Reshaping a minibinder against the putative lipoprotein LppC

The site on this putative bacterial lipoprotein, LppC, is built almost entirely of loops, with aromatic rings and prolines lying among charged and polar groups. A binder has to cover greasy surface without stranding polar atoms that would otherwise bond to water.

Target sequence: MKLTSRAFEEGESIPRKYTCQGEGVSPPLEISGVPADAKSLVLLLDDPDVPTFVRKEQMWDHWVVYDIPSSTTRVEEGDKLGTLGKNTSGNNCYEGPCPPDREHRYFFHLYALDTKLGFPEGETKQEVLDAMQGHILAQAELMGRYEKS

Starting binder, 93 residues: QTSVIGTVSDPPAEVKEAKEATATLEYQGKKVEAKMVGPDKNDEASFFFEDDGKLRRLNATLSEDENGLAPFTRLGRSNVPKDADVRILKLEL

Predicted structure:
């Protein structure tokens, strides 16, 4: 299974358009190699580089998406996909990269599941991770970087 | 520089050189304690505070009026209400 974006390559800068310094819409994504027995996908975006002064955990969850159709191969920028979970700001939406201090790493995590989770909107990343246990068929990762320009 | 309220000037040099500070804000008519990171090379600072169980991030260009630090140019960040009224009451460097 692979997760890519036509807007940036693995380890490259995320374009300003998808950040707090631009429109703040979600980037386009391409998905391939989903297992044939997958029933749903999960997509998580997080930043592990948050200053400890701001958060002791150093983690900010930017996007939590579950019950994405397993047939999904192309996501356009700003598309609604699946069911929206709660980001660290407490909102059920994409929150663009907005590093306050230095360049941060932003990890898009894709999971293929043998089930649908079936939750309403508003589950946290941890609640989604807990519910996925024992159901993960495959996973992929895409990393982009951002520093305020 | 766009201001939400009033006429403003550049902040003091020690504020512009700060990287981390504790702030007291007036946010939507209430006092909140915030953690300030920056300002960055664009004179923008990020303020992190808890509001109604949510972690807020407010990005703003720092300024000062005749009474001290003033309200900010808000850059339309989605993490707070679009028209939130905010003012720095105190900044501890």
């Amino acid at each position: 299974m692979k997760l890519t974006s036509r807007a940036f390559e693995e380890g490259e800068s995320i374009p300003r358009k998808y950040t707090c310094q631009g429109e703040g819409v979600s980037p386009p994504l391409e998905i391939s190699g989903v297992p044939a027995d997958a029933k749903s996908l999960v997509l998580l975006l997080d930043d592990p580089d948050v200053p400890t002064f701001v958060r002791k955990e150093q983690m900010w969850d930017h996007w939590v998406v579950y019950d994405i159709p397993s047939s999904t191969t192309r996501v356009e920028e700003g598309d609604k996909l699946g069911t929206l979970g709660k980001n660290t700001s407490g909102n059920n939406c994409y929150e663009g990269p907005c590093p306050p201090d230095r360049e941060h790493r932003y990890f898009f995590h894709l999971y293929a599941l043998d089930t649908k989770l079936g939750f309403p909107e508003g589950e946290t990343k941890q609640e989604v991770l807990d519910a996925m246990q024992g159901h993960i068929l495959a996973q992929a990762e895409l990393m982009g970087r951002y520093e305020k320009s | 520089q766009t201001s939400v309220i009033g006429t403003v000037s550049d902040p003091p040099a020690e504020v512009k050189e700060a990287k981390e500070a504790t702030a007291t804000l007036e946010y939507q008519g209430k006092k909140v304690e915030a953690k300030m990171v920056g300002p960055d090379k664009n004179d923008e600072a990020s303020f992190f505070f808890e509001d109604d169980g949510k972690l807020r991030r407010l990005n703003a260009t720092l300024s000062e009026d005749e009474n001290g630090l003033a309200p900010f140019t808000r850059l339309g960040r989605s993490n707070v209400p679009k028209d939130a009224d905010v003012r720095i009451l105190k900044l501890e460097l």

Every structure here is a prediction, and each reported effect is computed from the modelled interface rather than measured.

At the start, binder F48 on strand 4 lies against target V54, W60 and P100. Binder E20 and K35 meet target F53, and binder E44 pairs with target K148. Each mutant is made from the running best and compared with it, and all substitutions are in the binder.

E20K leaves predicted binding about the same. Lysine on strand 2 rests against target F53 just as glutamate did, which suggests that the ring uses the side chain's carbon stem and cares little about its charge. The starting design remains the running best.

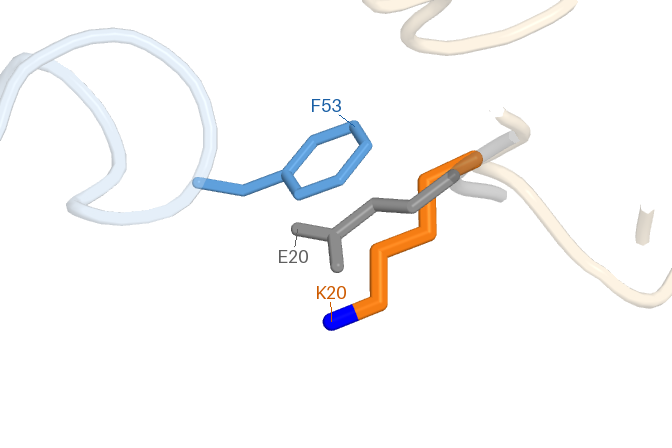
E20K beside target F53, with the old side chain gray, the new one orange and target residues blue. Throughout, dashed lines are the polar contacts of just the one model drawn; the discussion ignores those that don't recur across predictions.

N79K also ranks about level and is not kept. The loop asparagine hydrogen bonds to target S89, whereas lysine finds no lasting partner, so that bond seems dispensable.

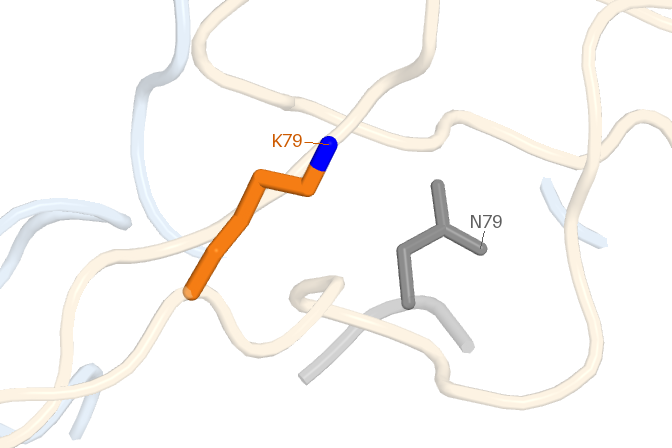
N79K, with the old binder laid onto the new pose and no target residue near enough to draw.

R77K makes little predicted difference and is set aside. In this loop, lysine keeps arginine's packing on target C20 but moves its hydrogen bond from the backbone of C20 to that of target E23, apparently an even exchange.

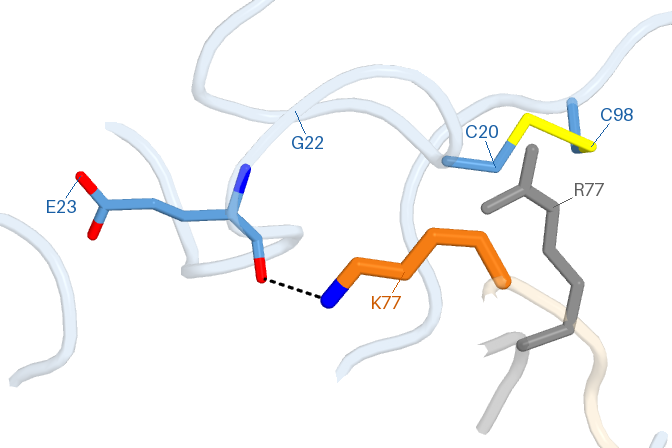
R77K with target C20, G22, E23 and C98.

With K54T, the ranking hardly moves. The strand 5 lysine only grazes target S89, G90 and N91, and threonine grazes S89 alone. Binder D40 and K41 gain bonds to target K148 and binder N79 loses its bond to S89, with no net benefit, so K54 stays.

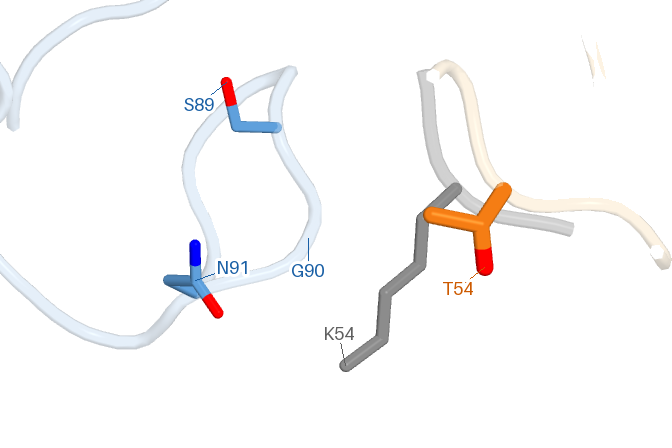
K54T near target S89, G90 and N91.

N79D is predicted to boost binding and becomes the running best. Aspartate gives up the hydrogen bond to target S89 and only brushes S89 and N91. Elsewhere, binder L55 gains a backbone-to-backbone hydrogen bond with S89, and binder R77 gains one with target C20. Lysine also lost the side-chain bond, without benefit, so the gain may come from how aspartate lets the nearby main chain settle.

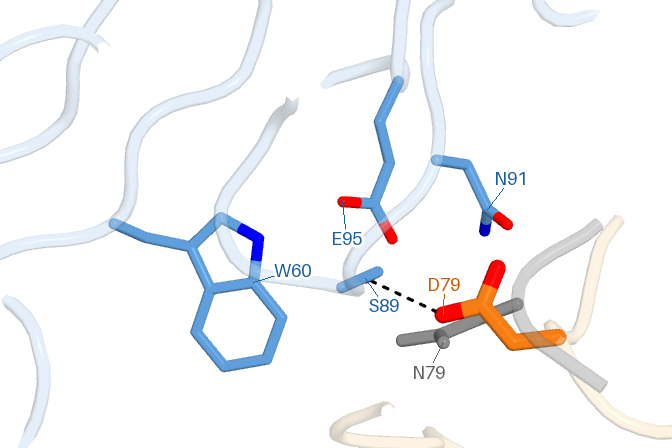
N79D with target W60, S89, N91 and E95.

F48Q ranks far worse and is dropped. Phenylalanine fills the space among target V54, W60 and P100, while with glutamine the binder can no longer be placed reliably. A polar amide is probably a poor replacement for a flat ring on such a nonpolar surface.

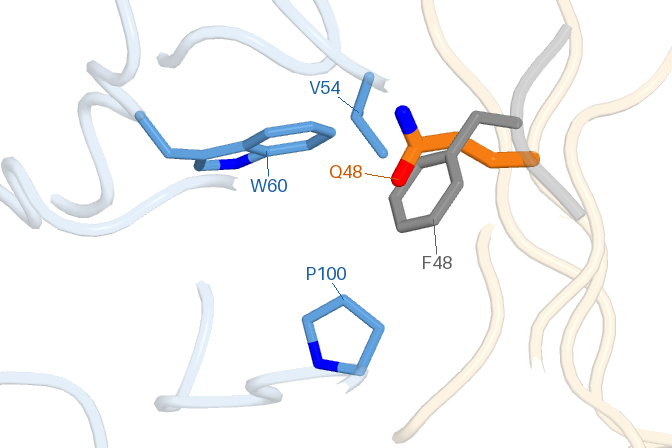
F48Q laid onto the earlier design's pose, with target V54, W60 and P100.

R77S ranks better, and the running best now carries N79D/R77S. Arginine packed on target C20 and shared a backbone hydrogen bond with it, yet serine holds no steady contact. The contacts do not explain the gain. Since lysine was neutral here, one possibility is that this loop does better without a long, positive side chain.

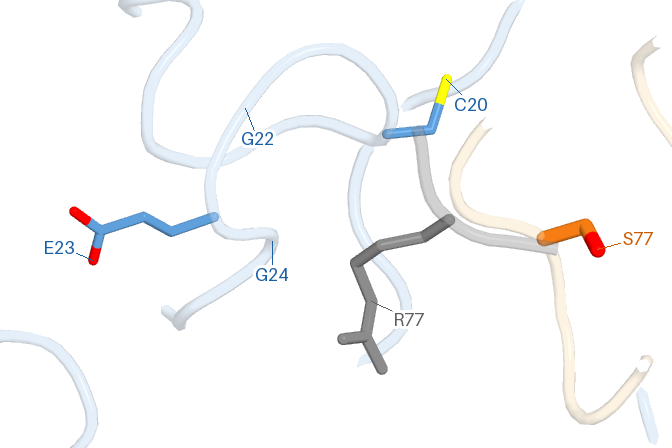
R77S with target C20, G22, E23 and G24.

A21G is predicted to diminish binding, so alanine stays. Both residues sit at the fringe of target F53, leaving the contacts unchanged. Glycine makes a backbone more flexible and may loosen strand 2.

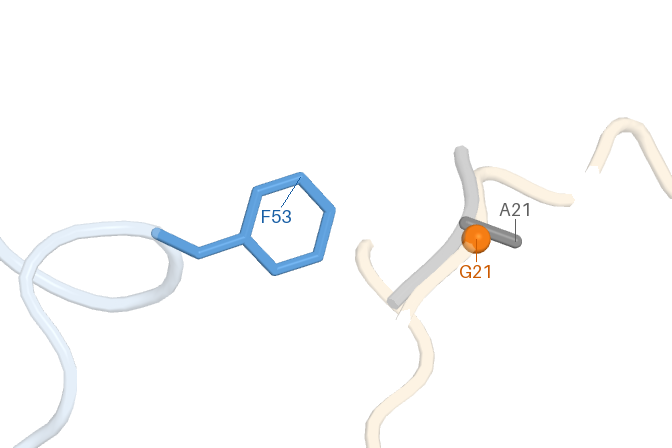
A21G near target F53.

K35M/D40Y/S46Q/R57M ranks far worse and is discarded. In the running best, K35 on strand 3 packs on target F53 and bonds to its backbone, while loop residue D40 skims target K148. S46 on strand 4 touches target P100 and bonds to K148, and R57 on strand 5 pairs with target E95 and lies against C98. The mutant has no dependable pose. Methionine cannot supply those side-chain bonds and glutamine may crowd P100, but no single substitution can be blamed.

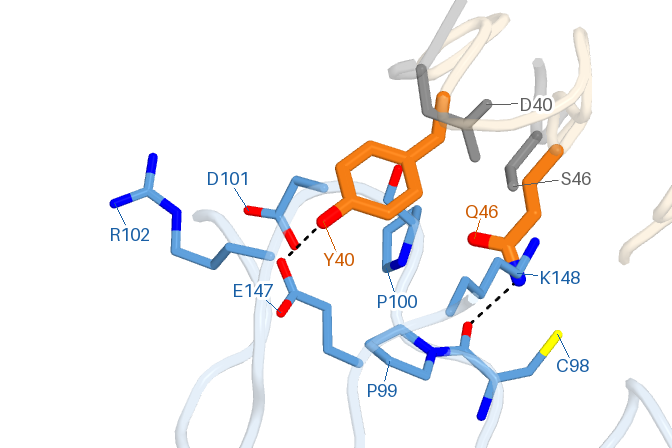
S46Q and D40Y by target P100, D101, E147 and K148.

P12V lowers predicted binding and is not retained. Neither residue at this helix 1 position makes a lasting contact with the target, so the interface offers no explanation. Proline may help shape the binder itself.

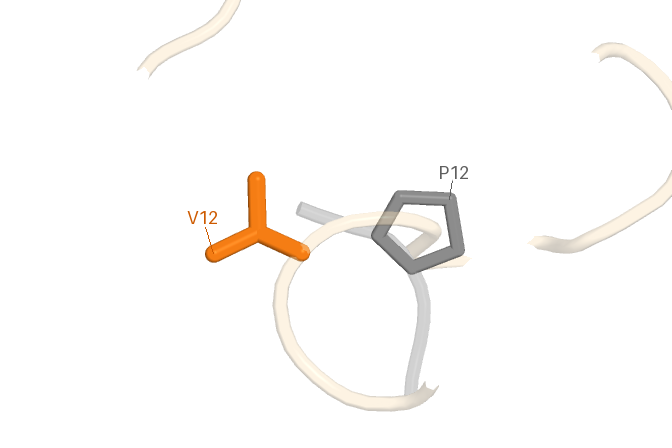
P12V, with no target residue near enough to draw.

V37T/E44A/F48L/K54R is predicted to diminish binding sharply and is rejected. Beforehand, V37 on strand 3 covers target P100 and D101, E44 forms a salt bridge with target K148, F48 sits in the nonpolar patch, and K54 bonds to target N91. Afterward, the binder's placement is uncertain. Losing the ring is a plausible cause given F48Q, but this mutant does not test leucine alone.

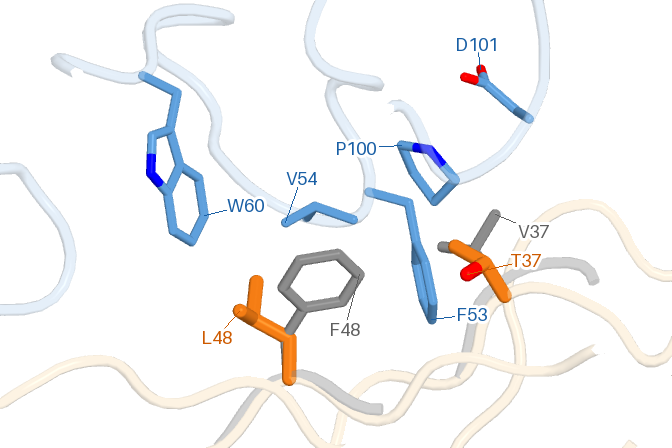
V37T and F48L laid onto the earlier design's pose, with target F53, V54, W60, P100 and D101.

T7V ranks about the same and is left out. Neither threonine nor valine on strand 1 engages the target. Binder R57 trades its salt bridge with target E95 for packing on W60 and a bond to the C98 backbone, a hint that the salt bridge is replaceable.

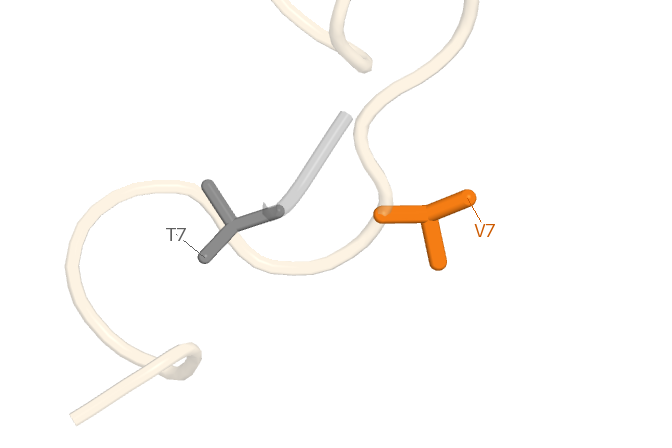
T7V, with the old binder laid onto the new pose and no target residue near enough to draw.

F48N brings a large drop in predicted binding, and phenylalanine stays. As with glutamine, the fit against target V54, W60 and P100 gives way to an unreliable pose. Amides of two lengths behave alike, supporting the inference that this spot needs nonpolar bulk.

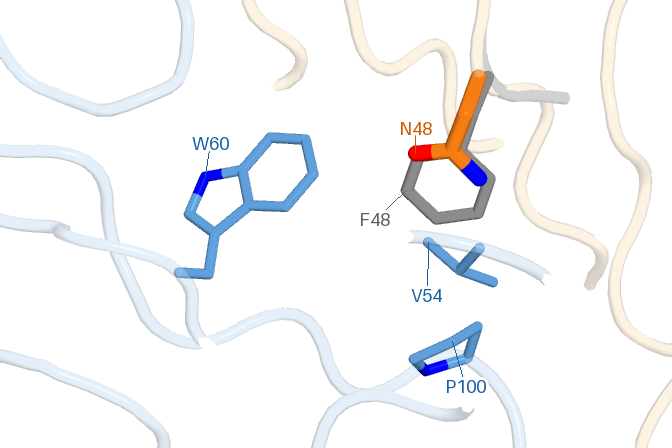
F48N with target V54, W60 and P100.

V37I/S46T/L55F/N59S ranks worse and is passed over. Isoleucine adds target P51 and V54 to valine's partners. Threonine keeps target P100 but loses the bond to K148, while serine 59 on strand 5, where asparagine made only glancing contact, gains one. Phenylalanine 55 still meets target W60 but lacks leucine's main-chain bonds to target S89. Those losses may outweigh the added packing, although the effects cannot be separated.

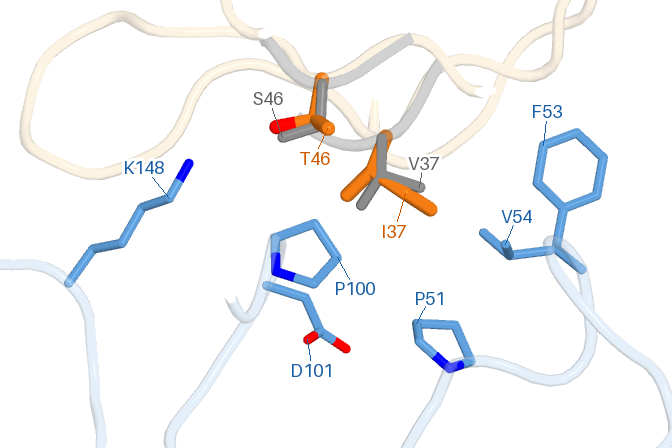
V37I and S46T with target P51, F53, V54, P100, D101 and K148.

For K35E/L55I/S78Y/D79K the ranking is far worse, and the running best stands. No trustworthy pose emerges. Before the change, K35 holds target F53, L55 holds target W60 and S89, loop residue S78 bonds to target E95, and D79 brushes target N91. Glutamate cannot donate lysine's hydrogen bond to a backbone carbonyl, and D79K removes an earlier improvement, but the share of each substitution is unknown.

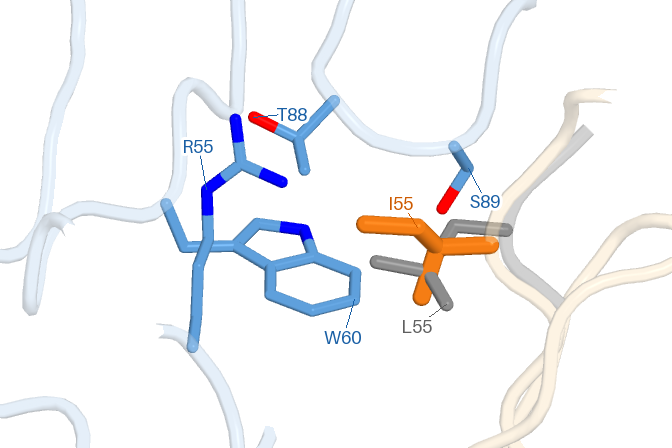
L55I with target R55, W60, T88 and S89.

L55S is predicted to diminish binding and is not adopted. Serine on strand 5 touches target T88 but loses both the packing on W60 and the main-chain bonds to S89. Binder S46 also lets go of target K148. Leucine probably helps seat the strand by leaning on the tryptophan.

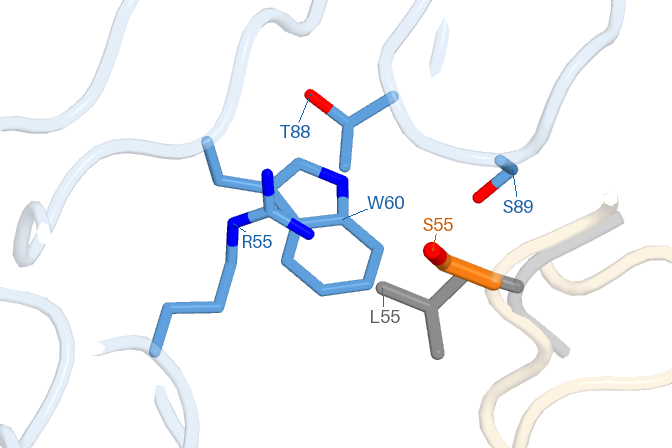
L55S with target R55, W60, T88 and S89.

L55Q ranks worse too, so leucine remains. Glutamine does reach target W60, yet the bonds to S89 disappear, as does the salt bridge from binder R57 to target E95. Touching the ring is apparently not enough: serine, glutamine and phenylalanine at 55 all accompany loss of the S89 bonds, suggesting that leucine's shape holds the backbone in position.

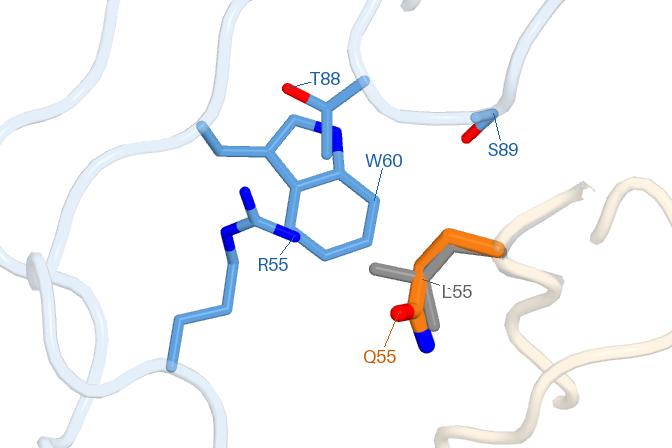
L55Q with target R55, W60, T88 and S89.

T7V/A13S/R57Q/G76P is predicted to boost binding and becomes the running best. Glutamine 57 gives up the salt bridge with target E95, keeps the packing on C98 and bonds to its backbone. Positions 7 and 13, the latter in helix 1, stay clear of the target. Proline 76 loses glycine's faint contact with target C20 and C98, but may stiffen its loop. Binder N42, E44 and N59 gain contacts with target K148. T7V alone was neutral, and the credit cannot be assigned to any one substitution.

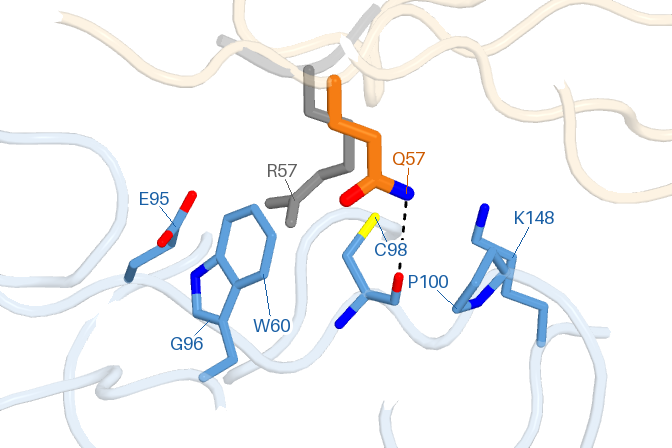
R57Q with target W60, E95, C98, P100 and K148.

The best design overall carries T7V/A13S/R57Q/G76P/R77S/N79D. It ranks far better than the start, and its interface is predicted with confidence.

Final sequence: QTSVIGVVSDPPSEVKEAKEATATLEYQGKKVEAKMVGPDKNDEASFFFEDDGKLRQLNATLSEDENGLAPFTRLPSSDVPKDADVRILKLEL

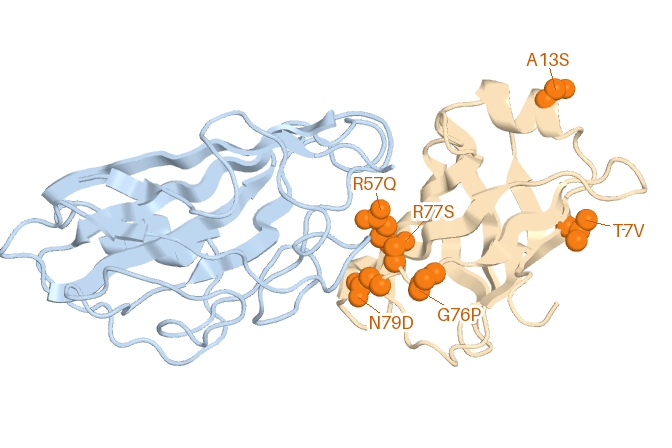
The final complex, with the target pale blue, the binder pale orange and side chains that differ from the start as orange spheres.

Against this target, the predictions favor a nonpolar center: phenylalanine at binder 48 on target V54, W60 and P100, and leucine at 55 on W60, with its main chain bonded to target S89. These positions have the clearest support from single substitutions.

Around them, the favored design keeps binder K35 on target F53, valine 37 on target P100 and D101, and glutamine 57 on the target C98 backbone. Binder N42, E44, S46 and N59 offer polar or acidic partners to target K148, while binder K41 pairs with target E147. Support here is weaker, since these residues were changed only in combination or not at all. In the binder's loop, the predictions prefer a small serine at 77 and aspartate at 79, even though that aspartate ends up near the like charge of target E95.

The predictions argue against polar side chains at binder 48 or 55, glycine at 21 and valine in place of proline 12. They also caution against judging by side-chain bonds alone, because each step that ranks better gives one up or sheds other direct contacts while preserving the nonpolar center.